The target is a restriction endonuclease type IV Mrr domain-containing protein from Bacteroidota.

Target sequence: MKKMPDNIEISPEEFEKLVHEYLLEAGKGLKKFEAVHDVKMQAHDGTYQIDIKATFEAINCDIVILIECKRHSAPIKREIVQVLNDKVRSLGAHKGILFSTSPFQGGAKTYAQEHGIATVQLIEGRFTYVTKAAGEQEFNPPFWANIPKYVGQFEYASGSYYLLQPGYIDKLSEFIFIDGKEYQKN

Starting minibinder sequence: MTFEEVVEKYKDQIGAKPLVVDVTDDKGRTTNFLIWREGDLIKAKIIQYDENGNYLKLTKTEKLN

The predicted pose of the binder on its target:
Amino acid sequence: MKKMPDNIEISPEEFEKLVHEYLLEAGKGLKKFEAVHDVKMQAHDGTYQIDIKATFEAINCDIVILIECKRHSAPIKREIVQVLNDKVRSLGAHKGILFSTSPFQGGAKTYAQEHGIATVQLIEGRFTYVTKAAGEQEFNPPFWANIPKYVGQFEYASGSYYLLQPGYIDKLSEFIFIDGKEYQKN
Amino acid sequence: MTFEEVVEKYKDQIGAKPLVVDVTDDKGRTTNFLIWREGDLIKAKIIQYDENGNYLKLTKTEKLN
Repeated sequence: MKKMPDNIEISPEEFEKLVHEYLLEAGKGLKKFEAVHDVKMQAHDGTYQIDIKATFEAINCDIVILIECKRHSAPIKREIVQVLNDKVRSLGAHKGILFSTSPFQGGAKTYAQEHGIATVQLIEGRFTYVTKAAGEQEFNPPFWANIPKYVGQFEYASGSYYLLQPGYIDKLSEFIFIDGKEYQKN
Repeated sequence: MTFEEVVEKYKDQIGAKPLVVDVTDDKGRTTNFLIWREGDLIKAKIIQYDENGNYLKLTKTEKLN
């Protein structure tokens, strides 16, 4: 029996570039928005490698968001989110976003929510119609639907996801600016 | 139209193979329901689109039959 595809055929470099494009789109309305790929940042306890650093200006303050991209075949464990949170704390950043090609374990999602880290799984858009329980059948989307090649699943409640794509990332933008307390309320 | 209303309307057509139902509101926003049975459960994958056909939201849910 073939596994339901929860990982996509994408190289780590292609994945990081796609995430970079998502972030540039998310930041279009932000003052002095920049997103820089492959950055080293200095903290008091050492130098950290960051996949993408996003910055923008709000209320005369520079806001820093740290983004990591994990191209894994296995579900993302809590420990992987903990590494990003440690970087956010050590570098004095405001929030983190963890993009993955595989799903997040429940403990990882809970930890991320408590620490202001968004968890987003990238899947091929056509796989939004595959159900594992139906023998992994792939159903055709409606002919009028604009199905992107890739879509980001941003889980905001158990079993409920906002579907992120270029031009349609408002909910991720809200996460960046909204108190994490709202994401704890279902 | 709610998930429960869709289930009631199409109850006799829901089997192990997913049934596909599209419901469009008066603002042109479509909710796509993929609905199937597993034992005593009716399961659904519910996909919401905006008026231009772009993805908004995915919900996975179930109810006891």

Every structure and binding outcome here was computed, not measured.

The first variant carried L34Q, on the binder's second strand, where leucine rested against the target's Y129 and F139. When this mutation went into the binder, predicted affinity rose. The glutamine stayed against F139 and made hydrogen bonds to the target's T131 and the backbone of T128. Leucine offers nothing to such polar groups, so an amide probably suited the spot better. This variant became the template, the design on which further mutations were made.

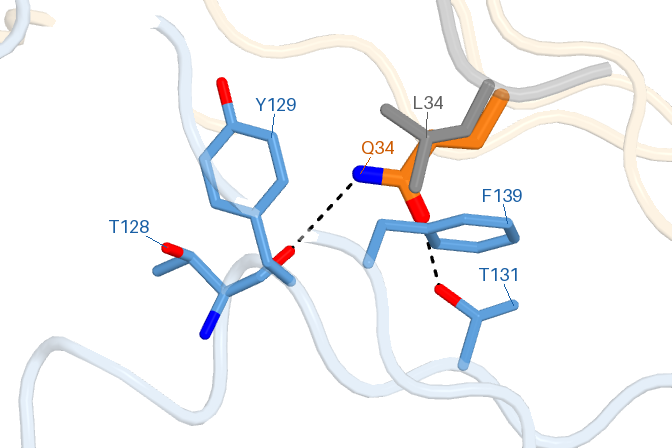
L34Q, with the old side chain in gray, the new one in orange, and target residues T128, Y129, T131 and F139 in blue. These views use one predicted model apiece and draw its polar contacts as dashes; the text follows the consensus of the predictions, so the two can differ.

N54Y changed a binder loop asparagine that hydrogen-bonded to the target's N146 and Y168 and also leaned on the latter. The mutation sharply weakened predicted binding. The variant could not be placed reliably on the target, so its contacts are unknown. A bulky ring may have been unable to reproduce the bonds of the compact amide.

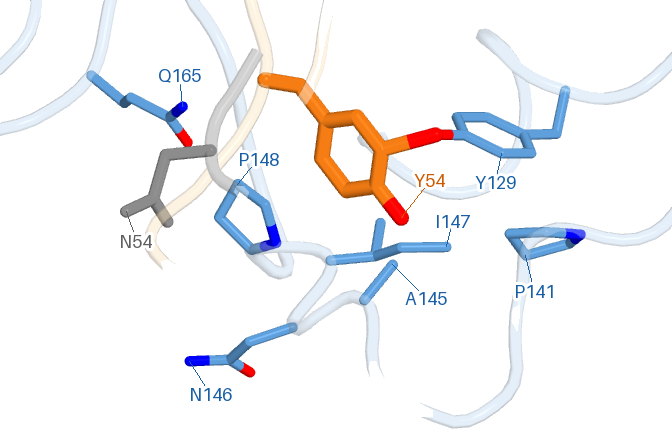
N54Y, shown with target residues including A145, N146, I147 and Q165.

L58W altered the binder's fourth strand, where leucine nestled against the target's T128, Y161 and L163 while its backbone paired with that of Y161. With tryptophan there, the binder's modelled hold on the target loosened greatly. No trustworthy arrangement of the complex emerged, but the large indole ring plausibly needed more room than these neighbors left.

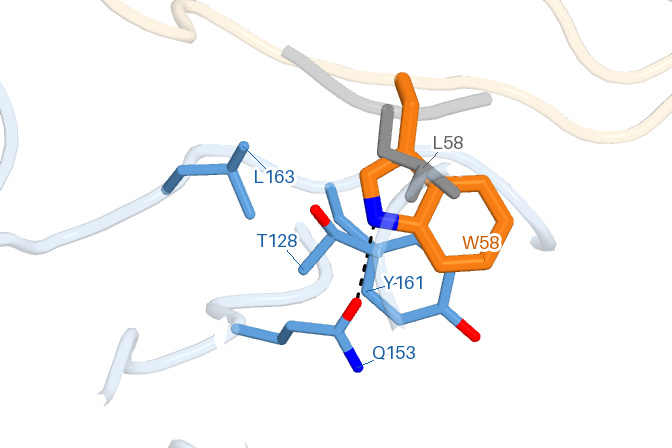
L58W beside the target's T128, Q153, Y161 and L163.

P18S replaced a binder loop proline that lay against the target's A133, Q137 and F139. In this variant, predicted recognition of the target was far poorer, and the binder's position was too uncertain to read contacts from. Serine is more flexible and more polar than proline, so the loop may have lost both its shape and a compact packing surface.

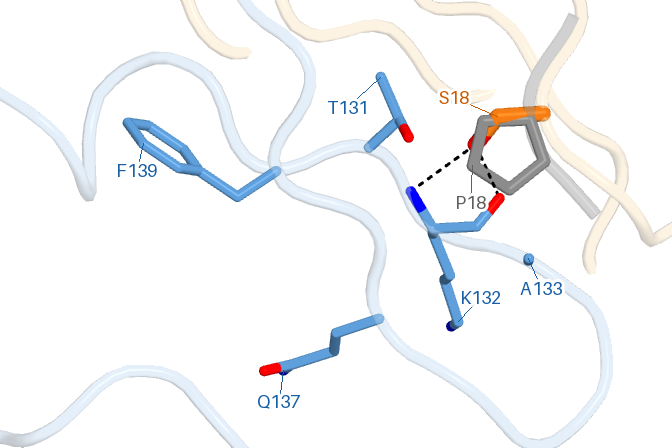
P18S with target residues T131, K132, A133, Q137 and F139.

Y55M swapped out a binder loop tyrosine that hydrogen-bonded to the backbone of the target's G125 and sat among T128, I147, P148 and L163. As a variant of the template, Y55M was predicted to be a stronger binder. Methionine gave up the hydrogen bond but kept the same packing partners. That patch is largely nonpolar, and a flexible, greasy side chain may have settled into it more comfortably than a rigid ring. Y55M joined L34Q in the template.

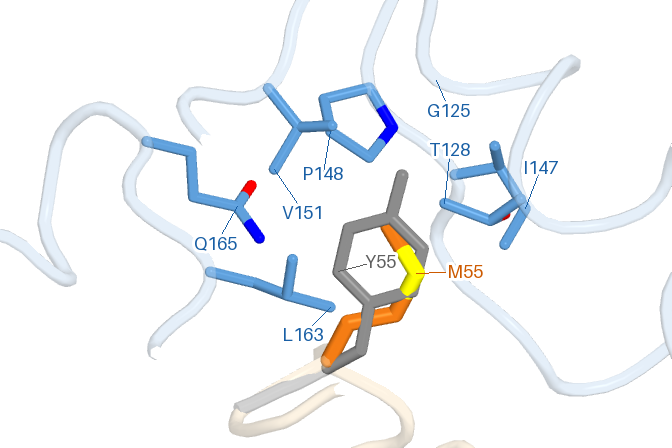
Y55M among target residues including G125, T128, I147, P148 and L163.

L58N returned to the binder leucine that touched the target's T128, Y161 and L163. When asparagine took its place, computed affinity fell steeply. The backbone bond to Y161 survived, but only L163 remained as a packing partner. New hydrogen bonds elsewhere, including one from binder T59 to target Y156, evidently did not compensate. Although asparagine is near leucine in size, it was probably too polar for this site.

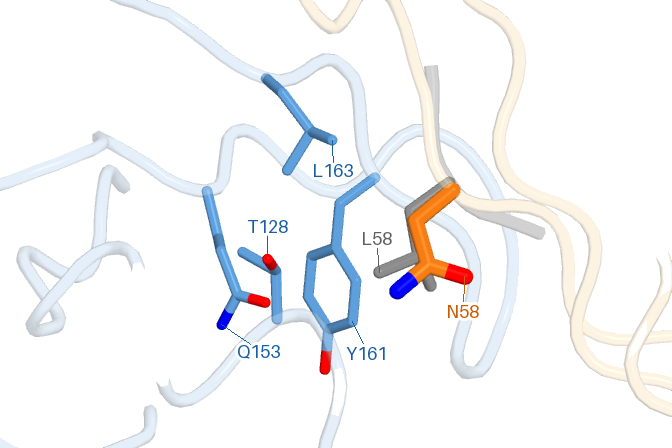
L58N and the target's T128, Q153, Y161 and L163.

K60E reversed a charge on the binder's fourth strand, at a lysine whose only contact was a backbone-to-backbone hydrogen bond with the target's G159. The mutation improved predicted binding. Glutamate made the same bond and nothing more, so the contacts do not explain the gain, though longer-range electrostatics could have contributed. The template now carried L34Q/Y55M/K60E.

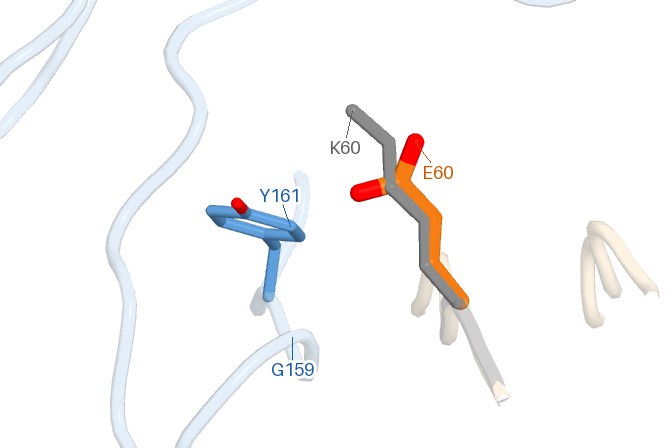
K60E next to target residues G159 and Y161.

E38D shortened a glutamate on the binder's second strand that only grazed the target's K132. With this mutation, the binder's predicted hold was essentially unchanged. Aspartate made no lasting contact with the target, suggesting that the brush with K132 had been worth little. The template kept E38.

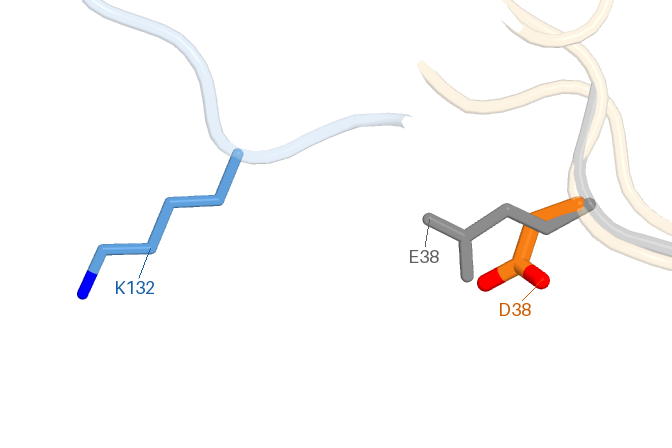
E38D shown with the target's K132.

L58S put a small hydroxyl-bearing residue in place of the binder leucine tucked against the target's T128, Y161 and L163. In this variant, computed recognition was much poorer. Serine preserved the backbone bond to Y161 but lost all of leucine's packing. Taken with tryptophan and asparagine, this suggests that strand pairing alone was not enough, and that the site called for a medium-sized nonpolar side chain.

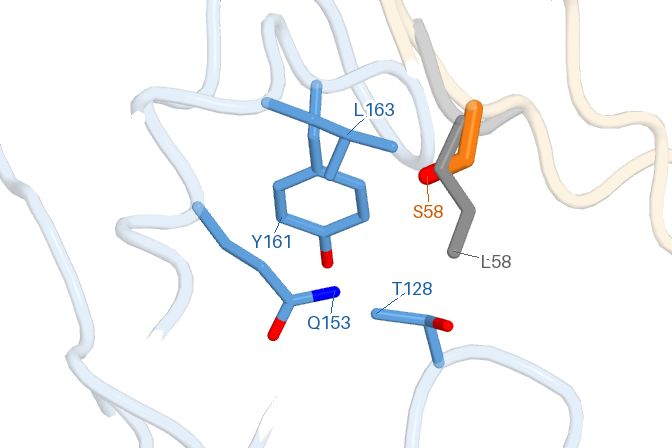
L58S alongside target residues T128, Q153, Y161 and L163.

M55D introduced a charge where the binder's methionine contacted the target's T128, I147, P148 and L163. Compared with the template, this variant was predicted to be a far weaker binder. Aspartate formed hydrogen bonds to the target's Y129 and Q165, but of the earlier partners it kept only L163. The new bonds probably could not repay the lost packing or the cost of holding a carboxylate against a greasy surface.

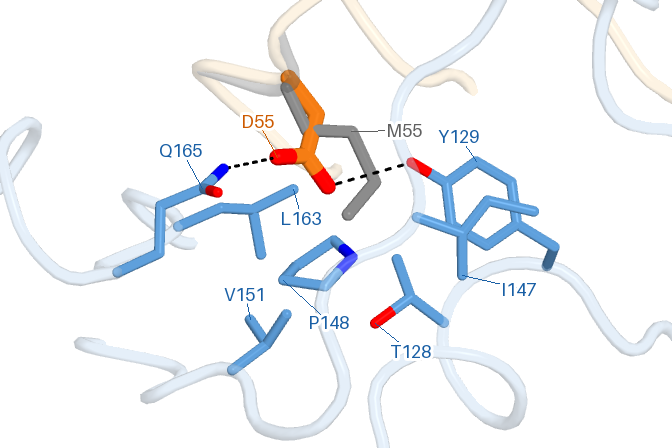
M55D with target residues including Y129, I147, P148, L163 and Q165.

P18Y exchanged the binder proline that, in this template, met the target's T131, A133, Q137 and F139. When tyrosine went in, predicted affinity dropped a long way. The new ring touched only T131, and hydrogen bonds from binder Q34 and K45 to the target's T128 backbone and T131, respectively, disappeared. Since both serine and tyrosine fared badly, proline's particular shape and stiffness seem to have mattered.

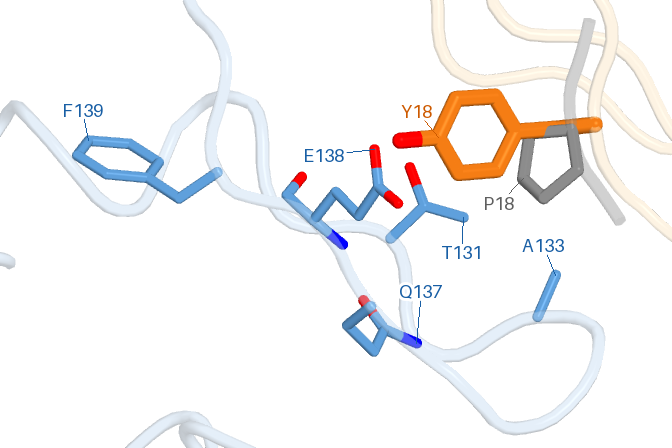
P18Y near the target's T131, A133, Q137, E138 and F139.

N32E changed an asparagine on the binder's second strand that leaned on the target's Y129. The mutation weakened computed binding. Glutamate kept that contact, added a hydrogen bond to Y129 and reached the target's P142, while binder P18 lost touch with target T131. The richer local contacts do not account for the decline, though confining a longer charged side chain may have carried a cost.

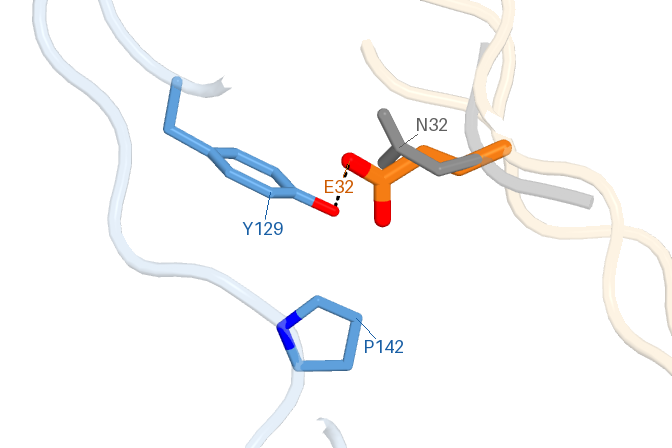
N32E with target residues Y129 and P142.

K17M removed the charge from a binder loop lysine that lay along the target's Q137. With methionine there, the modelled grip on the target loosened considerably. The new side chain merely skimmed the target's A134. Binder Q34 also lost its bond to the target's T128 backbone, and binder K45 its bond to T131, so the change may have unsettled the neighboring interface.

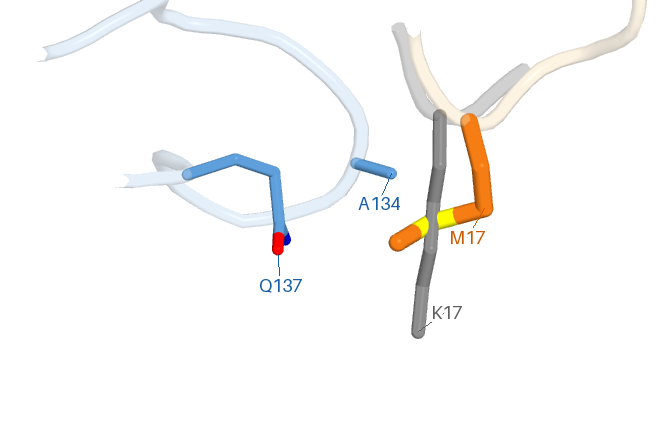
K17M beside the target's A134 and Q137.

G53F added a side chain to a binder loop glycine whose backbone hydrogen-bonded to that of the target's N146. In this variant, predicted recognition was far poorer. Phenylalanine retained the bond and touched the target's W144, but binder P18 and V20 parted from target F139, and binder K17 from target Q137. Making room for the ring may have shifted the binder at the expense of these distant contacts.

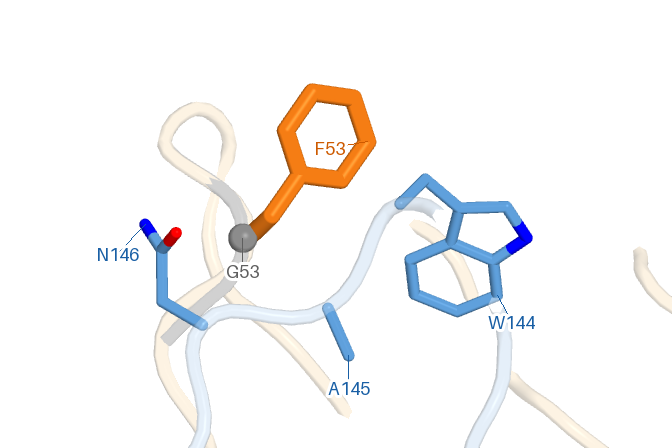
G53F with target residues W144, A145 and N146.

G53L placed an aliphatic side chain on the same binder glycine, the backbone partner of the target's N146. As a variant of the template, it was a weaker binder in the prediction, though the drop was smaller than for G53F. Leucine also kept the backbone bond and reached the target's W144, while binder P18 slipped off target Q137 and F139. Both results suggest that this loop benefited from glycine's small size or its unusual backbone freedom.

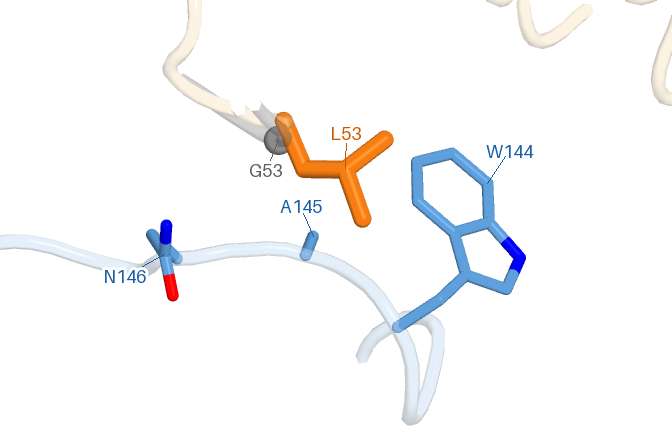
G53L next to the target's W144, A145 and N146.

N32D revisited the binder asparagine resting on the target's Y129. When aspartate was put there, computed affinity held about level. It stayed against Y129 and hydrogen-bonded to it, as glutamate had. The two acids carry the same charge, so glutamate's extra length was the likelier source of its penalty. The template kept N32.

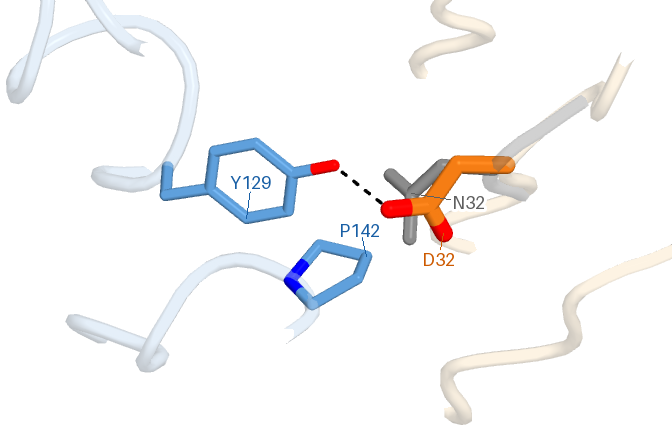
N32D alongside target residues Y129 and P142.

N52R altered a binder loop asparagine that hydrogen-bonded through its backbone to the target's N146. The mutation weakened predicted binding. Arginine kept that bond and gained nothing, while binder K17 lost contact with target Q137. These small changes leave the result largely unexplained, although asparagine may have better suited the loop's turn.

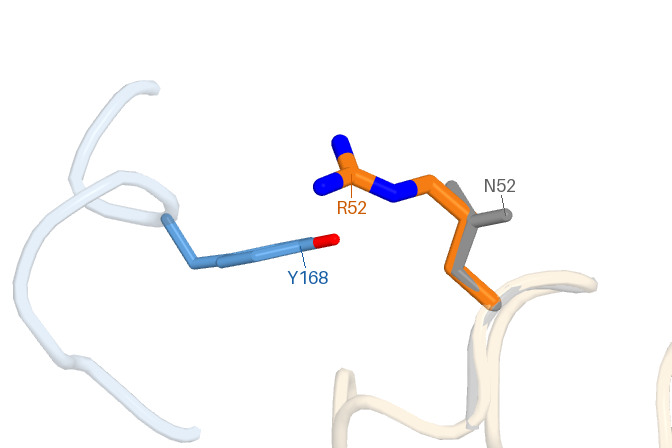
N52R shown with the target's Y168.

K17E reversed the charge of the binder lysine that touched the target's Q137. With this mutation, the binder's predicted hold loosened. Glutamate made only glancing contact with the target's A134 and Q137, and binder Q34 again lost its bond to the target's T128 backbone. Neutral methionine had done worse still, so charge alone is an unlikely explanation. Lysine's fit against Q137 may have helped seat the loop.

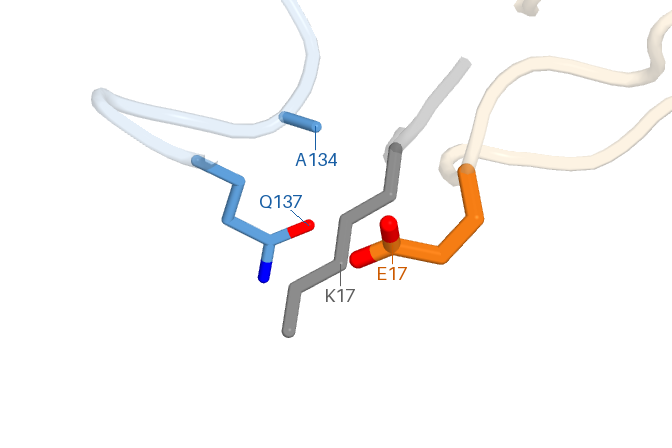
K17E with target residues A134 and Q137.

The best design overall was L34Q/Y55M/K60E, predicted to bind far better than the starting minibinder and modelled with a confident interface.

Its sequence: MTFEEVVEKYKDQIGAKPLVVDVTDDKGRTTNFQIWREGDLIKAKIIQYDENGNMLKLTETEKLN

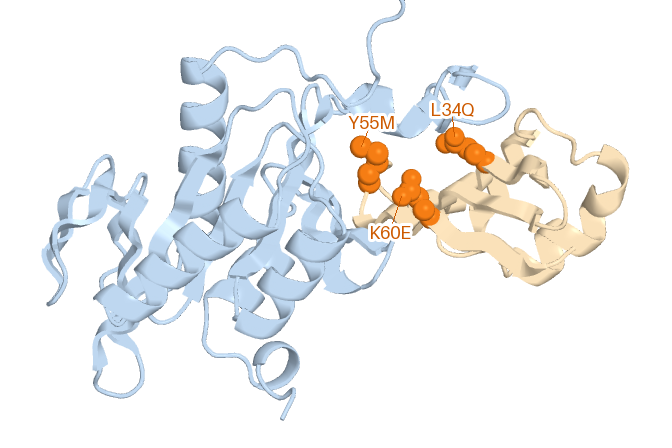
The whole final complex, with the target in pale blue, the binder in pale orange, and the side chains of L34Q/Y55M/K60E as orange spheres.

Against this target, the predictions favor a binder that pairs backbone to backbone with it, joining binder L56, L58 and E60 to target L163, Y161 and G159. Nonpolar packing accompanies that pairing: leucine at binder position 58 against the target's T128, Y161 and L163, and methionine at 55 against its T128, I147, P148 and L163. Small polar or charged replacements were costly at these positions, as was tryptophan at 58. Glutamate was preferred to lysine at 60, for reasons the contacts did not reveal.

Around the target's T128 backbone and T131, the predictions favor hydrogen bonding, supplied by binder Q34 and K45. Binder W36, I47 and Y49 added packing in the model, but were never varied. The binder's loops did best with lysine at 17 and proline at 18 near target Q137, and with asparagine, glycine and asparagine at 52 to 54 near target N146. Aspartate was tolerated at binder positions 32 and 38, without clear benefit.

The predictions argue against adding bulk at binder positions 18 and 52 to 54, and against the longer acid at 32. They also argue against judging a mutation by its new contacts alone, since several variants gained a hydrogen bond or a packing partner and still had lower predicted affinity.